# Designing an antibody Fv against an HTH cro/C1-type protein

The target is an HTH cro/C1-type domain-containing protein from Enterobacterales.

Target sequence: MKGIPHAKVRAKLLSDPLSLLAYEEAHREAELALMLQNIREKAGITRTEIALRMGVTPPVVTRIEQNVIKASIHTLERYASACGSKLDIRAIDL

Starting Fv, each chain numbered sequentially: VH: QVQLQESGPGLVKPSETLSLTCTVSGSSLSSLDIHWVRQPPGKGLEGLGVIYSSGGTLYNSALMSRVTISKDNSKSQVSLKMSSLTAADTAVYYCARERVIRGMDVWGQGTTVTVSS VL: DIQMTQSPSSLSASLGDRVTISCSASQGIRNRLNWYQQKPDGTVKLLIYYASNLESGVPSRFSGSGSGTDYTLTISSLQPEDIATYYCQQRYDLPFTFGGGTKLEIK

In silico complex, binder last:
Amino acid sequence: MKGIPHAKVRAKLLSDPLSLLAYEEAHREAELALMLQNIREKAGITRTEIALRMGVTPPVVTRIEQNVIKASIHTLERYASACGSKLDIRAIDL
Amino acid sequence: QVQLQESGPGLVKPSETLSLTCTVSGSSLSSLDIHWVRQPPGKGLEGLGVIYSSGGTLYNSALMSRVTISKDNSKSQVSLKMSSLTAADTAVYYCARERVIRGMDVWGQGTTVTVSS
Amino acid sequence: DIQMTQSPSSLSASLGDRVTISCSASQGIRNRLNWYQQKPDGTVKLLIYYASNLESGVPSRFSGSGSGTDYTLTISSLQPEDIATYYCQQRYDLPFTFGGGTKLEIK
């Protein structure tokens, strides 16, 4: 039985424009989710406390974290503030 | 920069309701988290509750049936009300600004409340 | 609620002495521990936050250390203005609770 080696499958996936776009989008989402996790862990506070400070319920906090790329900048600023952080949003040249 | 000042009656009678005001200056109250803390004579600090910038509140469970914290952002005032006073409620009452990481980094000077017949 | 135990309850020391005050939590609090100073006139200020970070304007003779359940405030060389009562506070779980305090006097 002949199969395509894993390295060749990965290279082919990354050379496809639509597959590369999907990969980059997932990576950006993971970076933003990690940022939220890091500021929560640095503050040493629970999702329940974040919810109280934001004026929402704990399920709303969980939903923000699980779907971070769809959160508004305003929502992310409120989350960061509840963790004692401030967002610094920059555009960089490519 | 942020300054807090407590005000209210110094002497109140048992069974009455205590009303204290914390006046905030140097920053907008709408962005601040404010705690009430008391200290009975010769004893330690006891947290009474907090009102967050969102307007959400959390109270000391031993006192939550008697304590209400509210605010008026337009007047820069946070209120503490405590009902059914007894002599055990005699204390110095503080308000304090909290920041999430720093904690209670700005305190008022405190106001003395004596509960006596 | 997390119980905070300070020791000693009072302490008398000489100028220039190294002073150590202990604070123990009823469970691990992951360094979410603050130290406050209350002067004799009743004014209160933050000294140390997150177990070991010195608040702005606090003299460098103050330091904090510890982890888990056991935390320490140290004054490396006691000065006259350090006459105060010192309180720890855990900020790991609501409600945030204070220790019973340590009254520091100078001989």

All structures and binding outcomes here are computed predictions, not experimental measurements.

## Trial 1: VH D33N, VH I101L, VL L94F

The starting design is the first template, the best design so far. Its VH D33 forms a salt bridge with target R53, VH I101 rests against target A43, and VL L94 meets target E49. By the model's reckoning, the triple variant is a far weaker binder. No reliable complex emerges. Neutralizing the aspartate is a plausible cause, but the three changes cannot be separated.

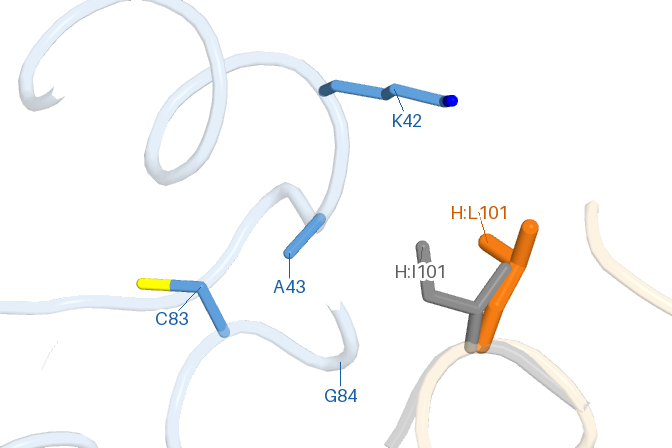
VH I101L overlaid on the template's pose near target A43 and G84, with the old side chain gray, the new orange and target residues blue. These views use one predicted model apiece and draw its polar contacts as dashes; the discussion ignores those that don't recur across predictions.

## Trial 2: VL Y92P

VL Y92, in CDR-L3, has no consistent target contact. The proline variant is predicted to bind more strongly and becomes the template. Proline only grazes target G44 and T46, but VH Y52 gains a hydrogen bond to target E49 as neighboring contacts rearrange. Proline restricts the backbone, so it may act by reshaping the loop.

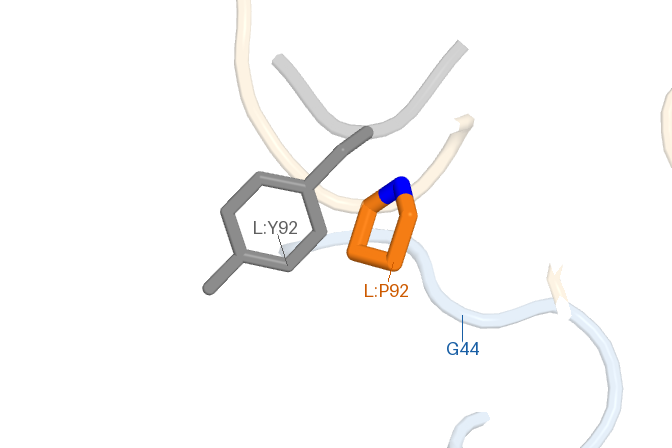
VL Y92P beside target G44.

## Trial 3: VH S54N

VH S54, in CDR-H2, hydrogen-bonds to the backbone of target L52. Asparagine here brings a predicted loss in affinity. It bonds to the backbone of both target L52 and R53, but VH I101 leaves target A43. The larger side chain may nudge the binder out of place.

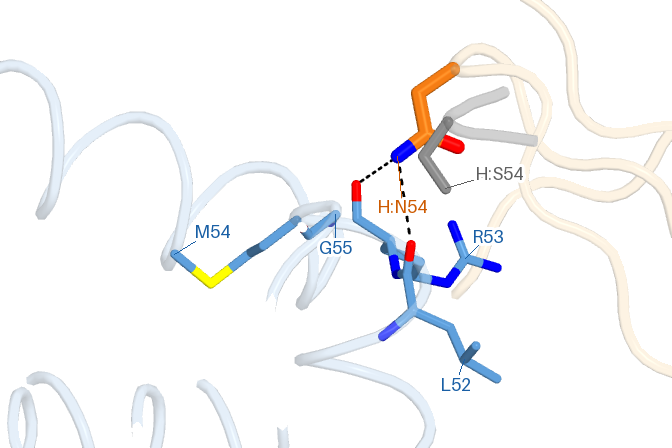
VH S54N near target L52 and R53.

## Trial 4: VH G56N

VH G56 only brushes target L52. The modeled complex bearing asparagine is about as tight as the template's, and the change is not kept. Asparagine lies against target L52 and hydrogen-bonds to its backbone; these contacts do not explain the absence of a gain.

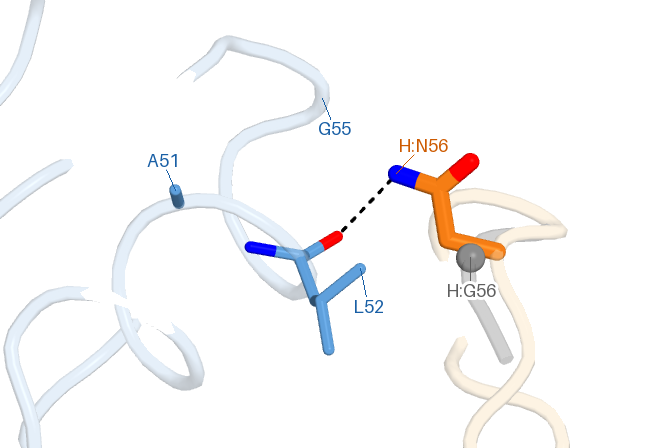
VH G56N beside target A51, L52 and G55.

## Trial 5: VH G56N, VL Y50W, VL E55H

VH G56 lies at the edge of target L52, VL Y50 touches target K42 and bonds to its backbone, and VL E55 has no regular contact. Modeling suggests that the binder loses affinity with these changes. Asparagine engages target L52 again, tryptophan moves to target G44, and histidine stays clear. Losing the hydrogen bonds from VL Y50 and VH Y52 may contribute.

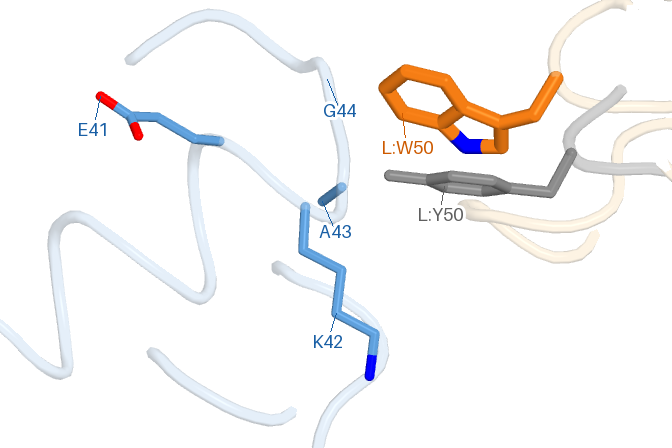
VL Y50W near target K42 and G44.

## Trial 6: VH L58P

VH L58 lies against target L52. Following the change to proline, the complex is predicted to be about equally stable, so the template stands. Proline keeps the contact, suggesting that a compact nonpolar side chain suffices.

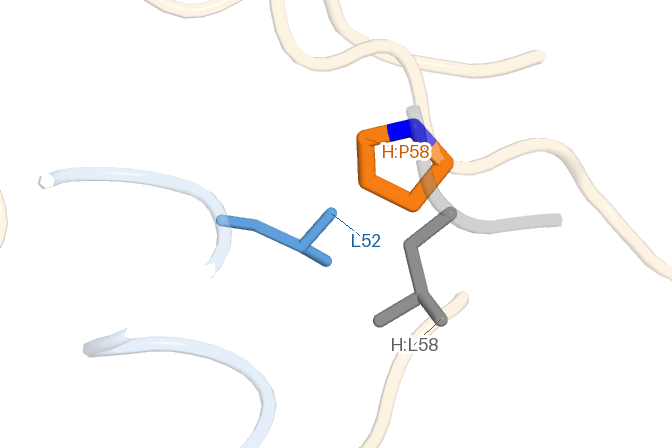
VH L58P beside target L52.

## Trial 7: VH Y52Q

VH Y52 covers target E49, L52 and R53 and hydrogen-bonds to E49. The model rates the glutamine variant a weaker binder. It adopts a different pose, with glutamine against target S19 and bonded to its backbone. The broad aromatic ring probably helps anchor the original pose.

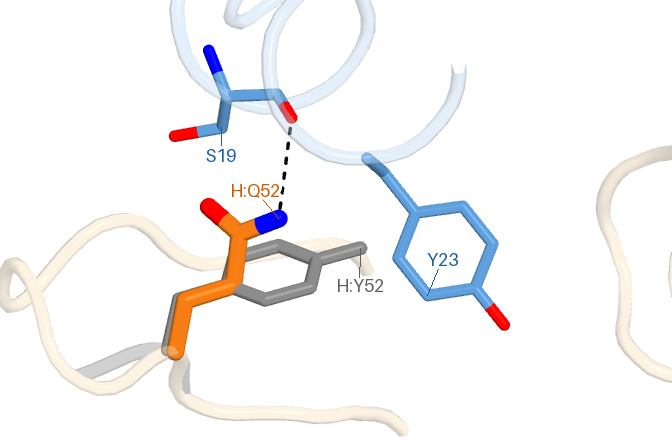
VH Y52Q near target S19 and Y23, with the template overlaid on the variant's pose.

## Trial 8: VH Y52E, VH S54R, VL R30L

VH Y52 spans target E49, L52 and R53, VH S54 bonds to the target L52 backbone, and VL R30 pairs with target E41. This variant is predicted to bind far more weakly, with no dependable pose. Removing the ring, placing a negative charge near target E49, enlarging the serine and breaking a salt bridge could each contribute.

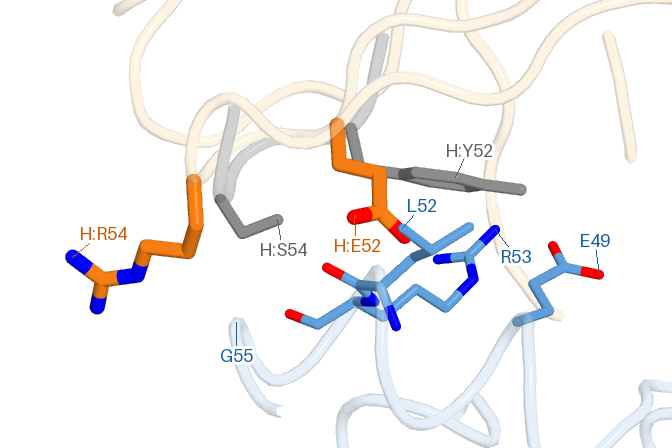
VH Y52E and S54R overlaid on the template's pose near target E49, L52 and R53.

## Trial 9: VH L58F, VL R91V, VL P92R

VH L58 touches target L52, VL R91 forms a salt bridge with target E49 near R53, and VL P92 skims target G44 and T46. The variant shows a large loss in computed affinity, and its placement is uncertain. Losing the salt bridge or the proline's constraint may be responsible, though neither is tested alone here.

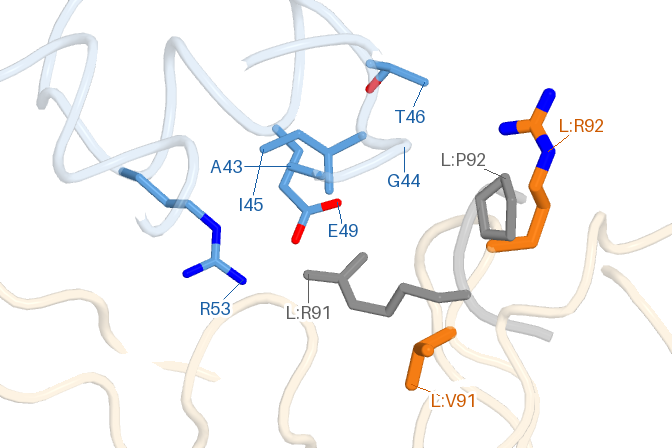
VL R91V and P92R near target G44, T46, E49 and R53.

## Trial 10: VL Y50W, P95M, F96K

VL Y50 contacts target K42 and its backbone, VL P95 has no persistent contact, and VL F96 just reaches target E49. The modeled complex with all three changes is tighter, and this variant becomes the template. Tryptophan lies over target A43 and G44, while methionine makes no lasting contact. Lysine forms a salt bridge with target E49, which loses its contact with VH Y52. The charge pair may outweigh repulsion from nearby target R53, but the gain belongs to the set.

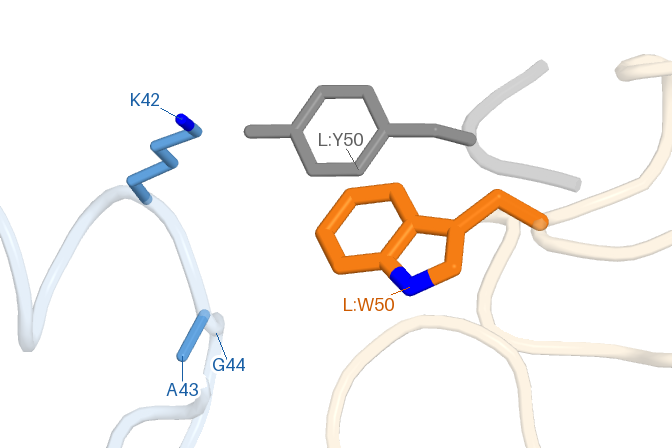
VL Y50W near target K42, A43 and G44.

## Trial 11: VL K96Q

VL K96 pairs with target E49, close to the like charge of R53. Modeling suggests that glutamine lowers affinity. It makes only glancing contact with either residue. This single change supports the inference that the salt bridge is worth more than the repulsion costs.

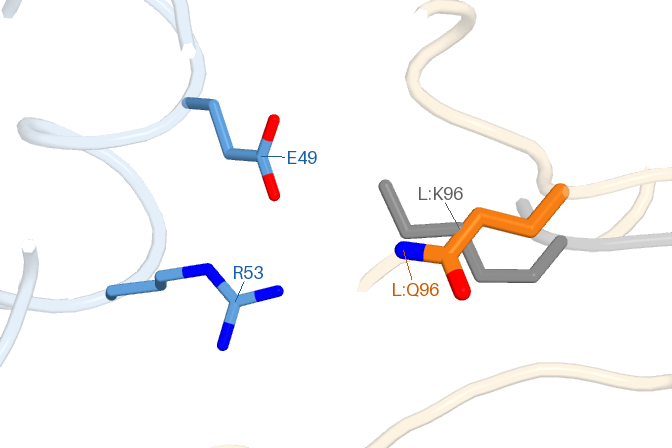
VL K96Q beside target E49 and R53.

## Trial 12: VH Y52V, VH L58W, VL W50Q

VH Y52 rests on target L52 and R53, VH L58 on target L52, and VL W50 on target A43 and G44. Following these changes, the complex is predicted to be less stable. Valine keeps both partners, the new tryptophan scarcely reaches target L52, and glutamine bonds to the target K42 backbone. Reduced nonpolar packing may explain the combined loss.

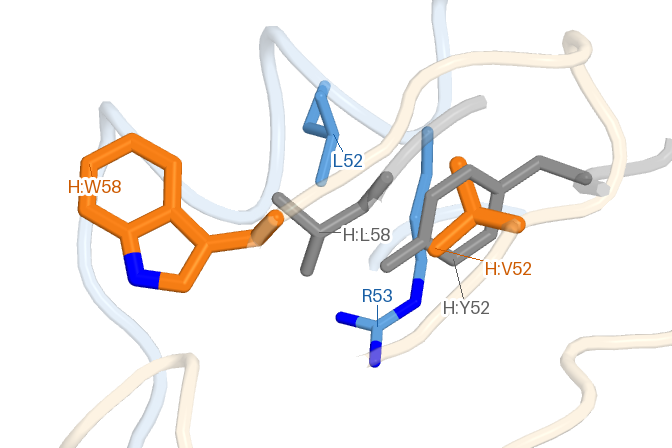
VH Y52V and L58W near target L52 and R53.

## Trial 13: VH G56N

In the current template, VH G56 has no consistent target contact. By the model's reckoning, the asparagine variant is a stronger binder, and it becomes the template. Asparagine lies against target L52 and bonds to its backbone, as in trial 4, where it made no clear difference. Its value apparently depends on the light-chain changes adopted since.

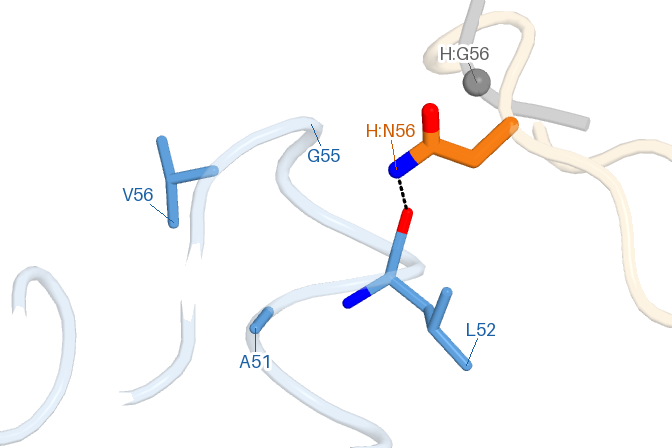
VH G56N near target A51, L52 and G55.

## Trial 14: VH S54D, V100I, I101D

VH S54 bonds to the target L52 backbone. In CDR-H3, VH V100 nestles among target I45, R53, C83 and G84, and VH I101 touches target G84. This variant is predicted to bind far more weakly. The pose changes, bringing VH D54, I100 and D101 against target R47, E65 and L34, respectively. Extra bulk and charge may suit the original, largely nonpolar CDR-H3 site poorly.

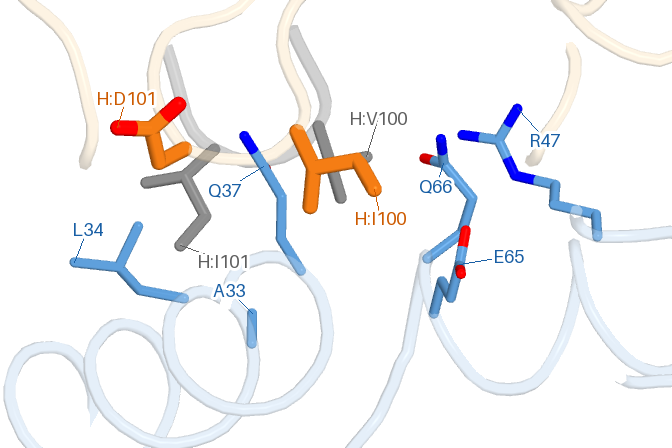
VH V100I and I101D near target L34 and E65, with the template overlaid on the variant's pose.

## Trial 15: VH Y52I, S53T, N56Y

VH Y52 covers target L52 and R53, VH S53 grazes target R53, and VH N56 touches and bonds to target L52. Together, the changes bring a large loss in predicted affinity. Each new residue keeps the same partners, but the asparagine's hydrogen bond disappears. So do the salt bridges from VH E98 to target R53 and VL K96 to target E49, suggesting that altering CDR-H2 disturbs the wider interface.

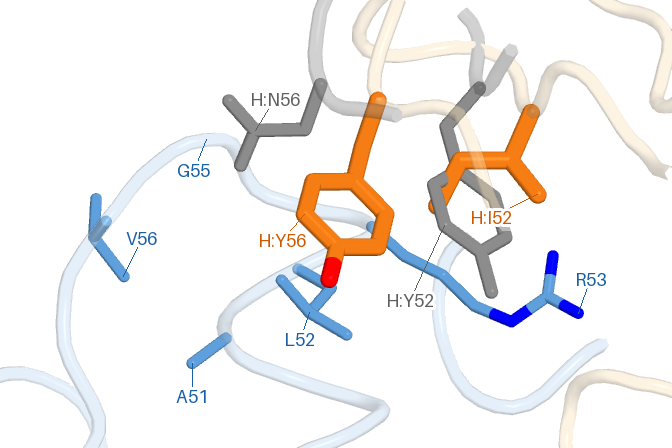
VH Y52I and N56Y near target L52, R53 and G55.

## Trial 16: VL L94R

VL L94 sits against target T48, E49 and L52. The modeled complex bearing arginine is far looser. Arginine only brushes target T48 and L52 and forms no salt bridge with E49. It probably sacrifices nonpolar packing while adding charge to an already positive loop.

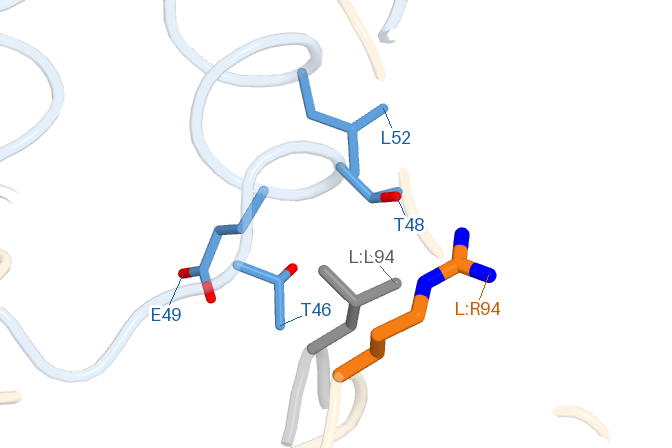
VL L94R near target T48, E49 and L52.

## What the target asks of a binder

The best design comes from trial 13 and carries VH G56N with VL Y50W, Y92P, P95M and F96K. It is predicted to bind far better than the starting design, with moderate confidence in its interface.

Final sequence: VH: QVQLQESGPGLVKPSETLSLTCTVSGSSLSSLDIHWVRQPPGKGLEGLGVIYSSGNTLYNSALMSRVTISKDNSKSQVSLKMSSLTAADTAVYYCARERVIRGMDVWGQGTTVTVSS VL: DIQMTQSPSSLSASLGDRVTISCSASQGIRNRLNWYQQKPDGTVKLLIYWASNLESGVPSRFSGSGSGTDYTLTISSLQPEDIATYYCQQRPDLMKTFGGGTKLEIK

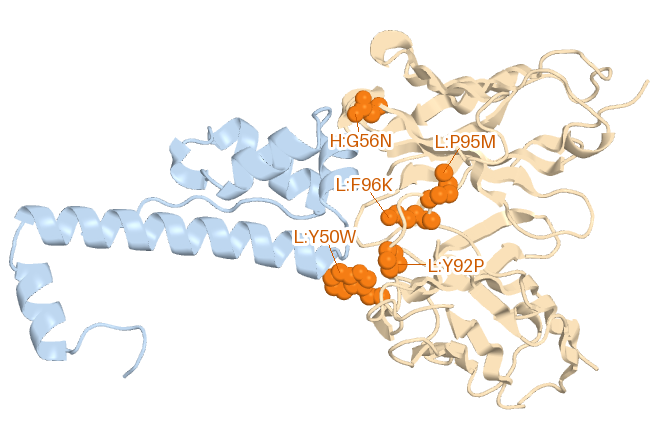
The final complex, with the target pale blue, the binder pale orange and side chains that differ from the start as orange spheres.

The predictions favor complementary charges at the target helix bearing E49 and R53: acidic VH D33 and E98 for R53, and lysine at VL 96 for E49. Only the lysine is tested alone.

Around target L52, they favor tyrosine at VH 52, leucine at VL 94, and either leucine or proline at VH 58. Its backbone takes hydrogen bonds from serine at VH 54 and, in the final setting, asparagine at VH 56.

Nonpolar VH V100 and I101 cover the patch near target G84, while VL R32 and W50 meet the stretch from target E41 to G44. Proline is preferred to tyrosine at VL 92 despite little direct contact.

The predictions argue against removing the VH 52 ring, enlarging VH 54, neutralizing VL 96 or placing arginine at VL 94. An added hydrogen bond does not guarantee a predicted gain, so each change needs judging in its own template.